The target is a Nudix hydrolase domain-containing protein from Actinomycetes.

Target sequence: MLAAQATGGRRDTVTSQEPKDTAALIVNGQGEYLLHLRDNIPGICDPGTWSFLGGNRDSDDETPEDAIVRELKEEAGLAVPDLRRYAVVSLRGPDGRPGEATVFLGHWDGDVRELALTEGVMLHWFPAAVIPRLVMAPWARNLIDQYEGR

Starting minibinder sequence: GDRDRDRERERIRRAQTGKLSDILDLFHDRFPDAAFIGPGTLYEDGSVPLEIAYRGKRLDYVLHIAPDSDVDELFADLERAIERNADRADQ

A model of the two together, with the target as the first chain:
């Protein structure tokens, strides 16, 4: 299931069969991860935890590729030109129901302070050594472990 | 009105998160091999609980970030707390 192969783009796949959610695993030239600290408020997904930028597709007609580009722009004014499908992961939606996300891998070397974050608390670059010490949902931590080859 | 309150709240939050980001950078530069566990949240009152392990000693510390806080002062206080805790004699 967590294979590197993209699920929705290989065949004549109906877009309505794609995961509802998207996430961007963004790494810089120093091997650090771009993480997003979620608001600590009731009723949102994984409140008060570090996670990835991303979000739900706006409709069954929006591809995961288009959704992640839109979400990065809307949430942070961020453009990452080399985004590629990396994995499909299981997670919980904002209402606590099970769901899936298409994860995109990308590279960006910018300064998070130049981004205009519109949701959540903040963005920050974290080296891999710090990741195990962060408050993160298990799916997000497991994804980084997978990327690191663990 | 409501727009003014929203803009002011956003301004405060950006100032607090900017300062927290600066603190995180300073911490990783000064203590590159310390175990850093956090932040896990930023509360509305500007408090940020931190869990730090350094030289075999664990420190639970609450960072208080106001919009006008001086980052260097905040970090100096944190640094002193970490060092003082690390120098604590074992029983």

Nothing here was measured: the structures and outcomes are all computed predictions.

## Candidate 1

With serine in place of the binder's Asp25 and tyrosine in place of Phe36, binding is predicted to weaken. Asp25, on the first helix, forms a salt bridge with target Arg113, while loop residue Phe36 only grazes target Val130 and Arg133. The candidate has no reliable bound structure, possibly because serine removes the charge facing Arg113.

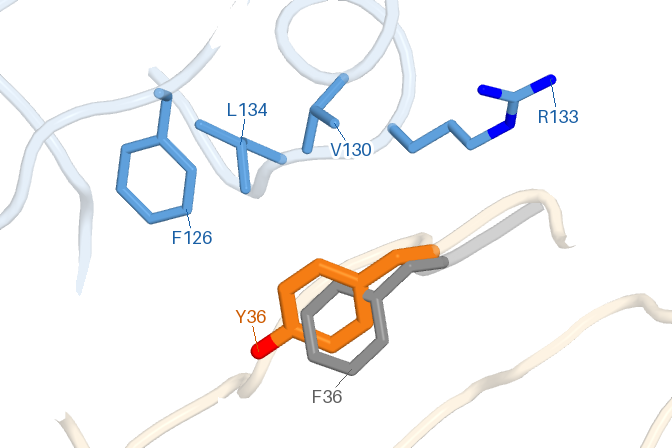
Tyrosine in place of Phe36 near target Val130 and Arg133, overlaid on the earlier pose, with the old side chain gray, the new one orange and target residues blue. Throughout, dashed lines are the polar contacts of just the one model drawn; the discussion ignores those that don't recur across predictions.

## Candidate 2

For glutamine in place of Asp25 and proline in place of Ala35, the predicted binding outlook is negative. Glutamine cannot keep the salt bridge, and proline constrains the loop where Ala35 rests against target Arg133. Either could explain why no convincing complex emerges.

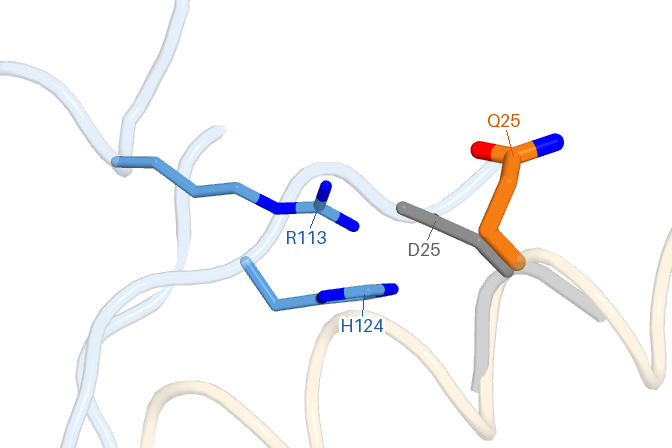
Glutamine in place of Asp25, overlaid on the earlier pose beside target Arg113 and His124.

## Candidate 3

Swap in valine for Arg13 and glycine for Ile37, and you get a weaker predicted binder. Arg13 pairs with target Asp39 and leans on Val121; Ile37 just brushes target Arg133. The binder's placement becomes uncertain, perhaps from the missing charge or a floppier loop.

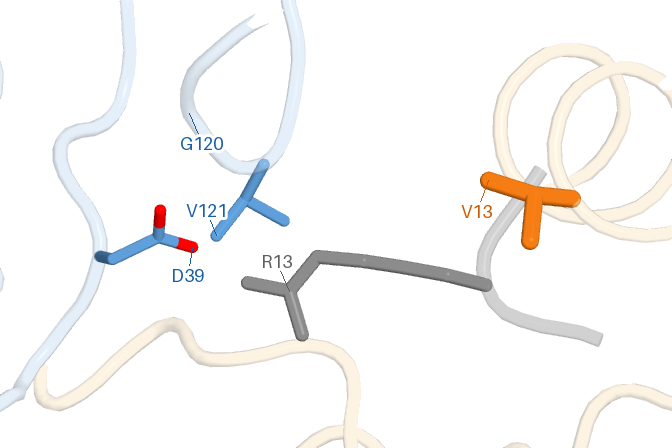
Valine in place of Arg13, with target Asp39, Gly120 and Val121.

## Candidate 4

Tyrosine in place of Phe36 with isoleucine in place of Thr41 shows essentially no change in computed affinity. Thr41's hydrogen bond to target Asn40 gives way to packing, and Tyr36 skims target Arg133, Leu134 and Val135. That hydrogen bond looks dispensable, and tolerance of tyrosine here points suspicion at Ser25 in candidate 1. Neither replacement is kept.

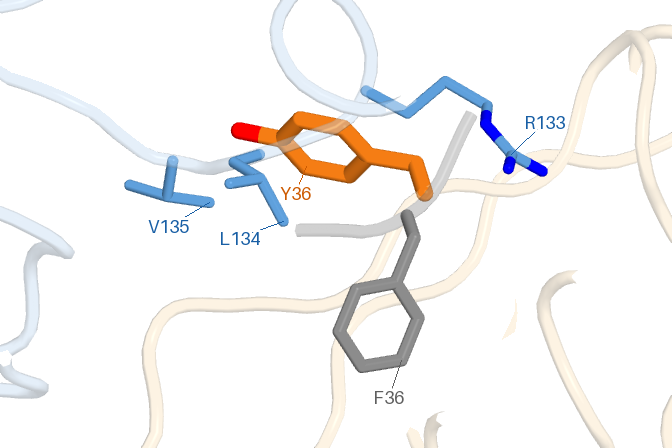
Tyrosine in place of Phe36 near target Arg133, Leu134 and Val135, with the old binder overlaid on the new pose.

## Candidate 5

When leucine goes in place of Phe36 and isoleucine in place of Thr41, modelled binding weakens. No dependable complex forms. Only position 36 differs from candidate 4, so leucine suits this background less than tyrosine, though the ring's faint contacts don't explain why.

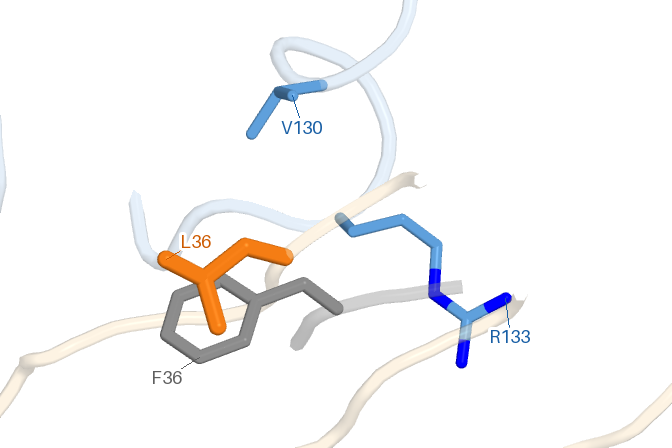
Leucine in place of Phe36, with target Val130 and Arg133.

## Candidate 6

The computed outlook for tyrosine in place of Arg13 and alanine in place of Asp25 is weaker binding. These helix positions lose the charges that pair with target Asp39 and Arg113, a plausible reason the binder no longer docks convincingly.

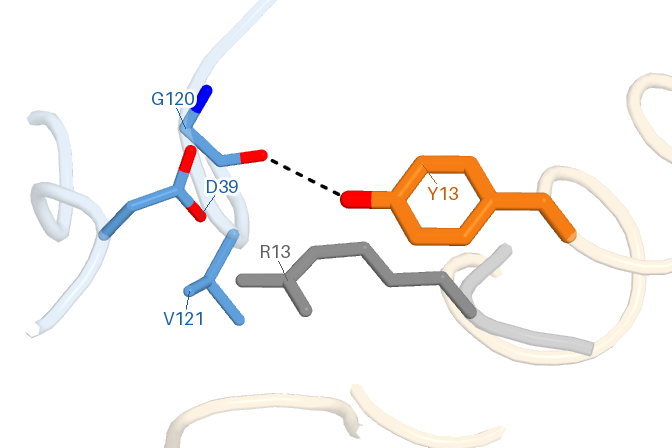
Tyrosine in place of Arg13, with target Asp39, Gly120 and Val121.

## Candidate 7

Put leucine in place of Gly38 and phenylalanine in place of Leu42, and the binder is expected to hold less well. Gly38 lightly meets target Arg133 and Leu134, as Leu42 does target Val121. Extra bulk may crowd the loop, but there is no trustworthy structure to check.

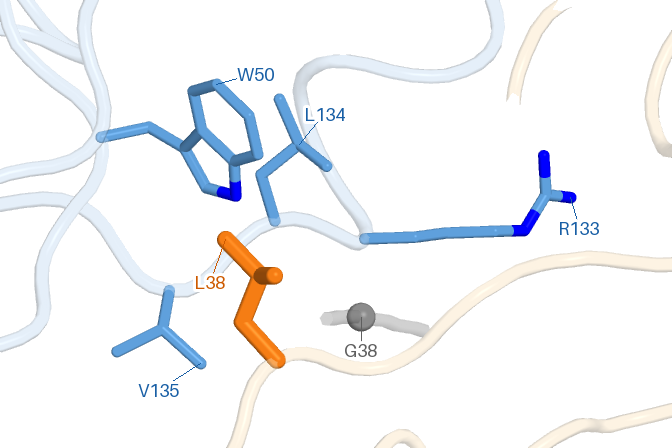
Leucine in place of Gly38, overlaid on the earlier pose near target Trp50, Arg133 and Leu134.

## Candidate 8

Glutamate in place of Ser21 with phenylalanine in place of Leu42 gives a predicted loss in affinity. Ser21 hydrogen-bonds to target His124 from the helix, and glutamate may be too long for that role. The new binding mode is unresolved, and Phe42, shared with candidate 7, could equally be responsible.

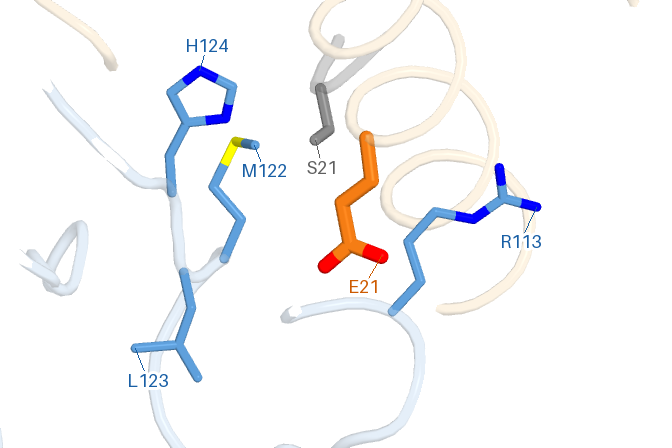
Glutamate in place of Ser21, with target Arg113, Met122 and His124.

## Candidate 9

With isoleucine in place of both Thr17 and Gly40, binding is predicted to strengthen greatly. On the helix, Ile17 covers target Val121 and Met122 as threonine did, but with a wholly nonpolar side chain. In the loop, Gly40 hardly reached the target, whereas Ile40 packs against target Leu37 and makes a backbone-to-backbone hydrogen bond with Gly48.

Binder Pro39 also settles onto Gly48, while Leu24 leaves target His124. Better hydrophobic burial and a firmer loop probably contribute, though the replacements cannot be credited separately. Both enter the working design.

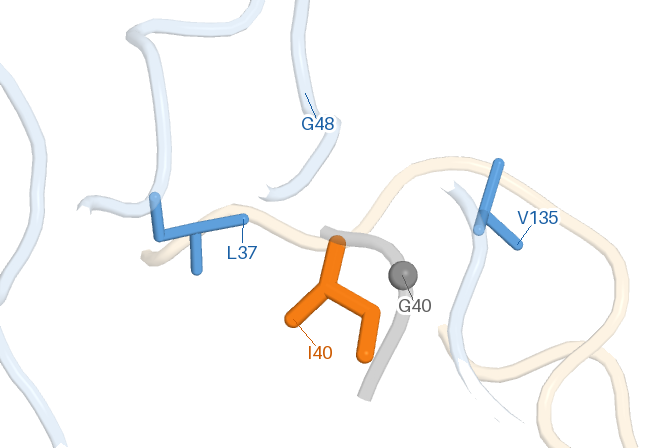
Isoleucine in place of Gly40, with target Leu37, Gly48 and Val135.

## Candidate 10

For tryptophan in place of His28 and glutamine in place of Ala34, the modelled binding outlook is strongly negative. Trp28 extends histidine's packing on target Phe126 and Val130 to Arg133 and Leu134. However, position 34 loses its backbone hydrogen bond to Arg133, Ile40 loses its bond to target Gly48, and Ile17 leaves target Val121. The added packing may come at the expense of the loop's seating.

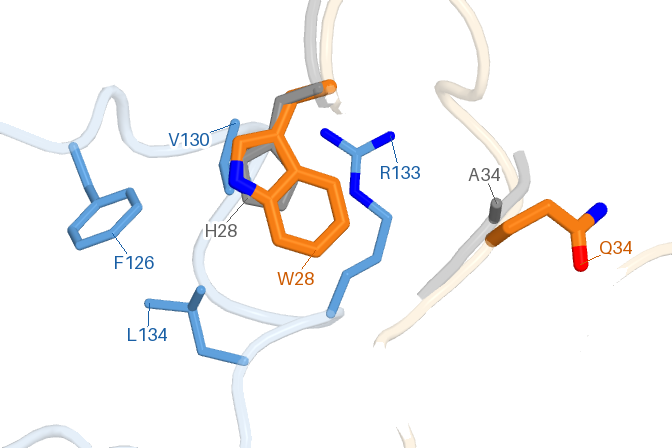
Tryptophan in place of His28 and glutamine in place of Ala34, with target Phe126, Val130, Arg133 and Leu134.

## Candidate 11

Swap in leucine for Phe36 and asparagine for Thr41, and predicted binding ends up weaker. Leu36 gains a main-chain hydrogen bond with target Arg133, Asn41 still lies against target Asn40, and Ile17 slips off target Val121. These mixed changes don't clearly explain the drop.

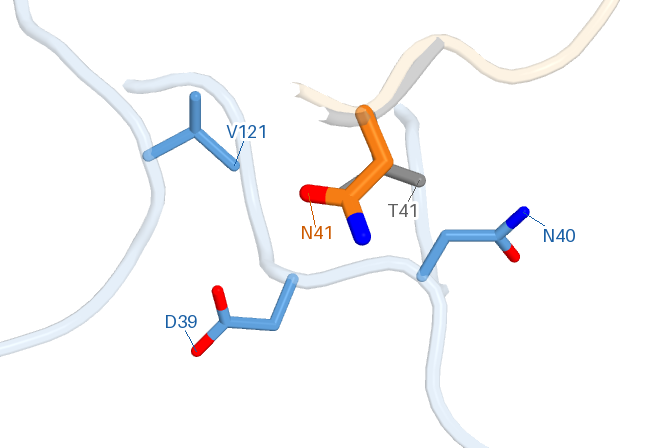
Asparagine in place of Thr41, with target Asp39, Asn40 and Val121.

## Candidate 12

Leucine in place of Arg14 with aspartate in place of His28 brings a gain in computed affinity. Asp28 gives up target Phe126 but keeps Val130, adding a salt bridge and a backbone hydrogen bond to Arg133. Leu14 makes no lasting contact where arginine grazed target Arg113 and Leu115, and Ile17 again loses target Val121. The new charge pair is an appealing explanation, but removing a positive charge near Arg113 could also help. Both replacements carry forward.

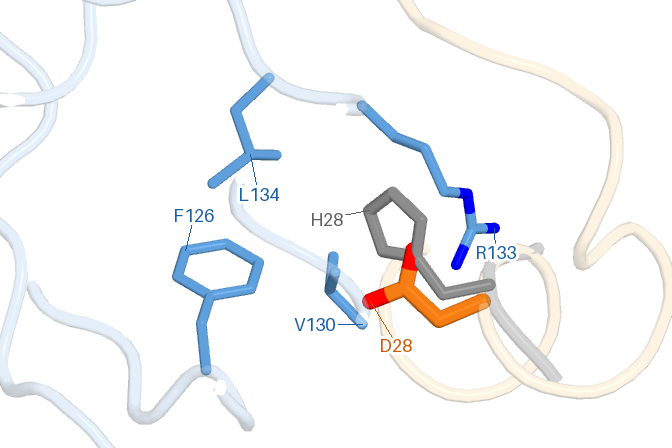
Aspartate in place of His28, with target Phe126, Val130 and Arg133.

## Candidate 13

When glutamate goes in place of Asp28 and asparagine in place of Pro39, binding is expected to weaken sharply. No credible complex remains. Glutamate's extra length may misalign the pairing with target Arg133, while losing proline may loosen the loop at target Gly48.

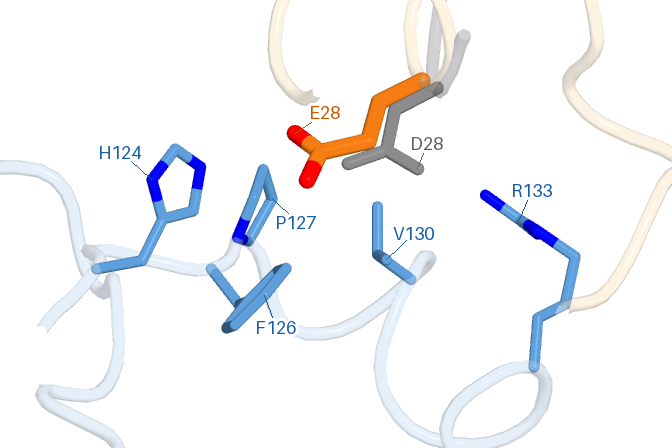
Glutamate in place of Asp28, with target Phe126, Val130 and Arg133.

## Candidate 14

The predicted outlook for glutamate in place of Asp25 and proline in place of Ile40 is far weaker binding. In the working design, Asp25 hydrogen-bonds to target His124, and Ile40 engages target Leu37 and Gly48. Proline restricts the backbone and lacks an amide hydrogen, so it may break the Gly48 bond, although the structure is too uncertain to tell.

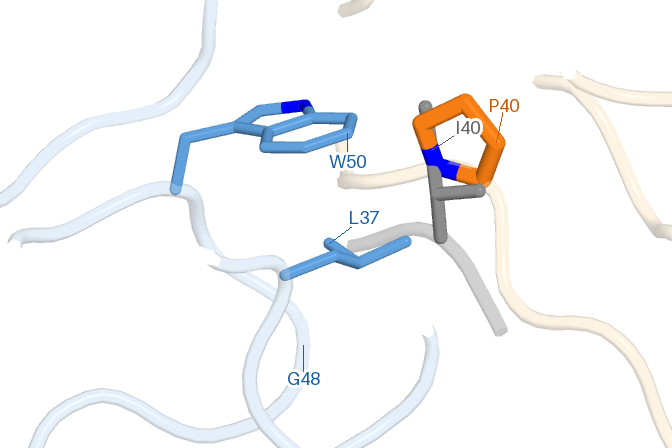
Proline in place of Ile40, overlaid on the earlier pose near target Leu37, Gly48 and Trp50.

## Candidate 15

Put asparagine in place of Lys19 and leucine in place of Phe36, and you get a much weaker modelled binder. Position 19 has no stable target contact either way. Phe36 by now shares a backbone hydrogen bond with target Arg133, and both that and Asp28's backbone bond to it disappear. A looser hold on Arg133 may be the cause.

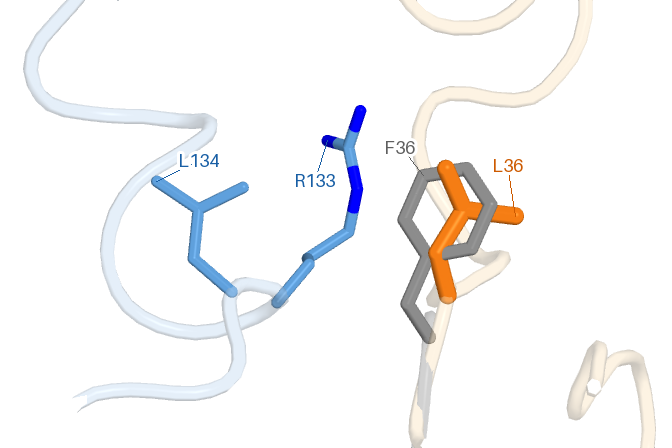
Leucine in place of Phe36, with target Arg133 and Leu134.

## Candidate 16

Phenylalanine in place of Asp28 with leucine in place of Phe36 yields a predicted gain in affinity. Phe28 trades the salt bridge for packing across target Phe126, Val130, Arg133 and Leu134. Both positions retain their backbone hydrogen bonds to Arg133, and Ile17 regains target Val121.

Since Leu36 accompanied losses elsewhere, Phe28 is the likelier contributor, apparently covering this largely nonpolar patch without unseating the loop. Both join the working design.

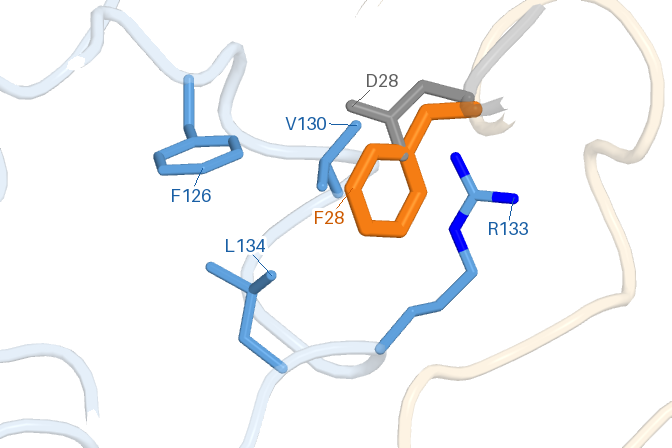
Phenylalanine in place of Asp28, with target Phe126, Val130, Arg133 and Leu134.

## Candidate 17

With methionine in place of Phe31 and valine in place of Ile37, predicted binding stays about the same. Position 31 keeps its backbone hydrogen bond to target Arg133, and position 37 still only brushes target Val135, so these loop side chains seem to matter little. The working design is unchanged.

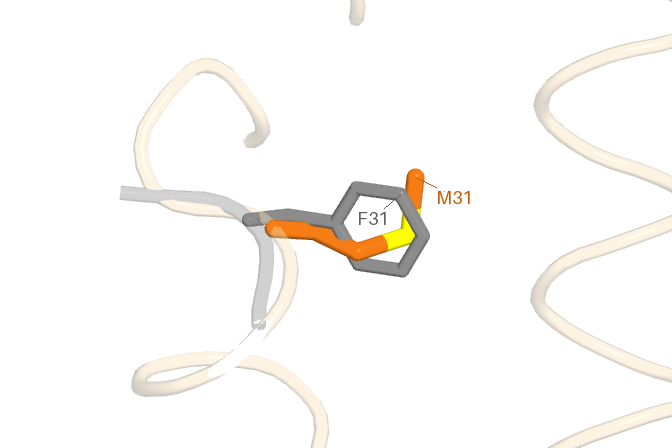
Methionine in place of Phe31, with no target residue close enough to draw.

## Candidate 18

For arginine in place of both Asp25 and Leu36, the computed binding outlook is very poor. Asp25 had bonded to target His124, and Leu36 to the backbone of target Arg133. The binder now lacks a well-defined placement, perhaps because the long, positive side chains are repelled by target Arg113 and Arg133.

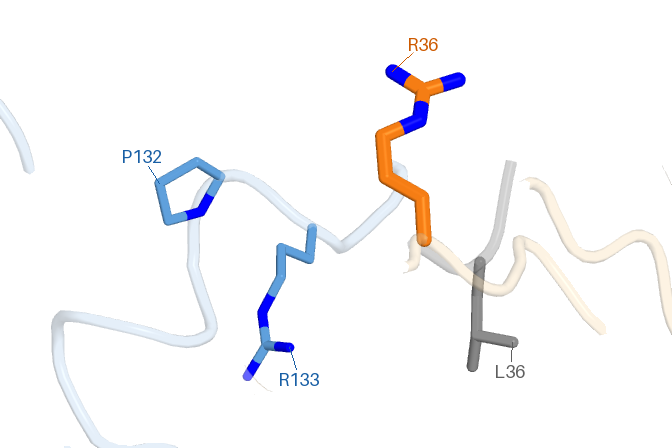
Arginine in place of Leu36, overlaid on the earlier pose near target Pro132 and Arg133.

## What the predictions favor

The best design is candidate 16, predicted to bind far better than the start. It carries Leu14, Ile17, Phe28, Leu36 and Ile40.

Final sequence: GDRDRDRERERIRLAQIGKLSDILDLFFDRFPDAALIGPITLYEDGSVPLEIAYRGKRLDYVLHIAPDSDVDELFADLERAIERNADRADQ

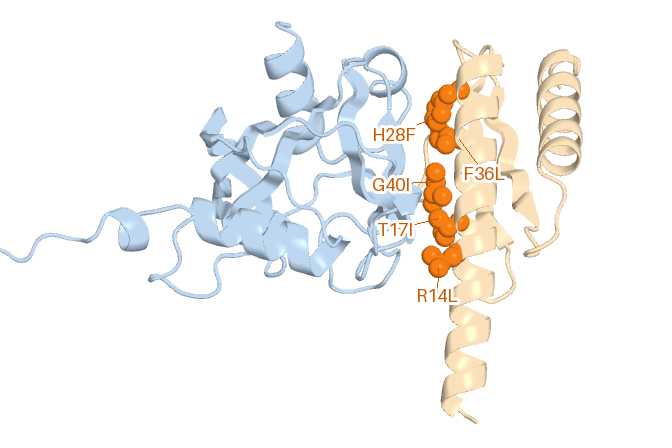
The final complex, with the target pale blue, the binder pale orange and side chains that differ from the start as orange spheres.

Along the binder's helix, the predictions favor nonpolar side chains at 17, 20 and 24 around target Met122, and phenylalanine at 28 against target Phe126, Val130 and Leu134. Short polar residues complete that face: Ser21 and Asp25 bond to target His124, and Asp22 pairs with target Arg113.

In the loop, they favor Pro39 and a hydrophobic Ile40 at target Gly48 and Leu37, plus backbone hydrogen bonds from positions 31, 32, 34 and 36 to target Arg133. The preferred side chain at 36 appears to depend on the rest of the binder.

They disfavor replacing Asp25, adding positive charge near the target's arginines, and disturbing the loop's backbone bonds. Because replacements came in pairs, these single-position preferences remain inferences.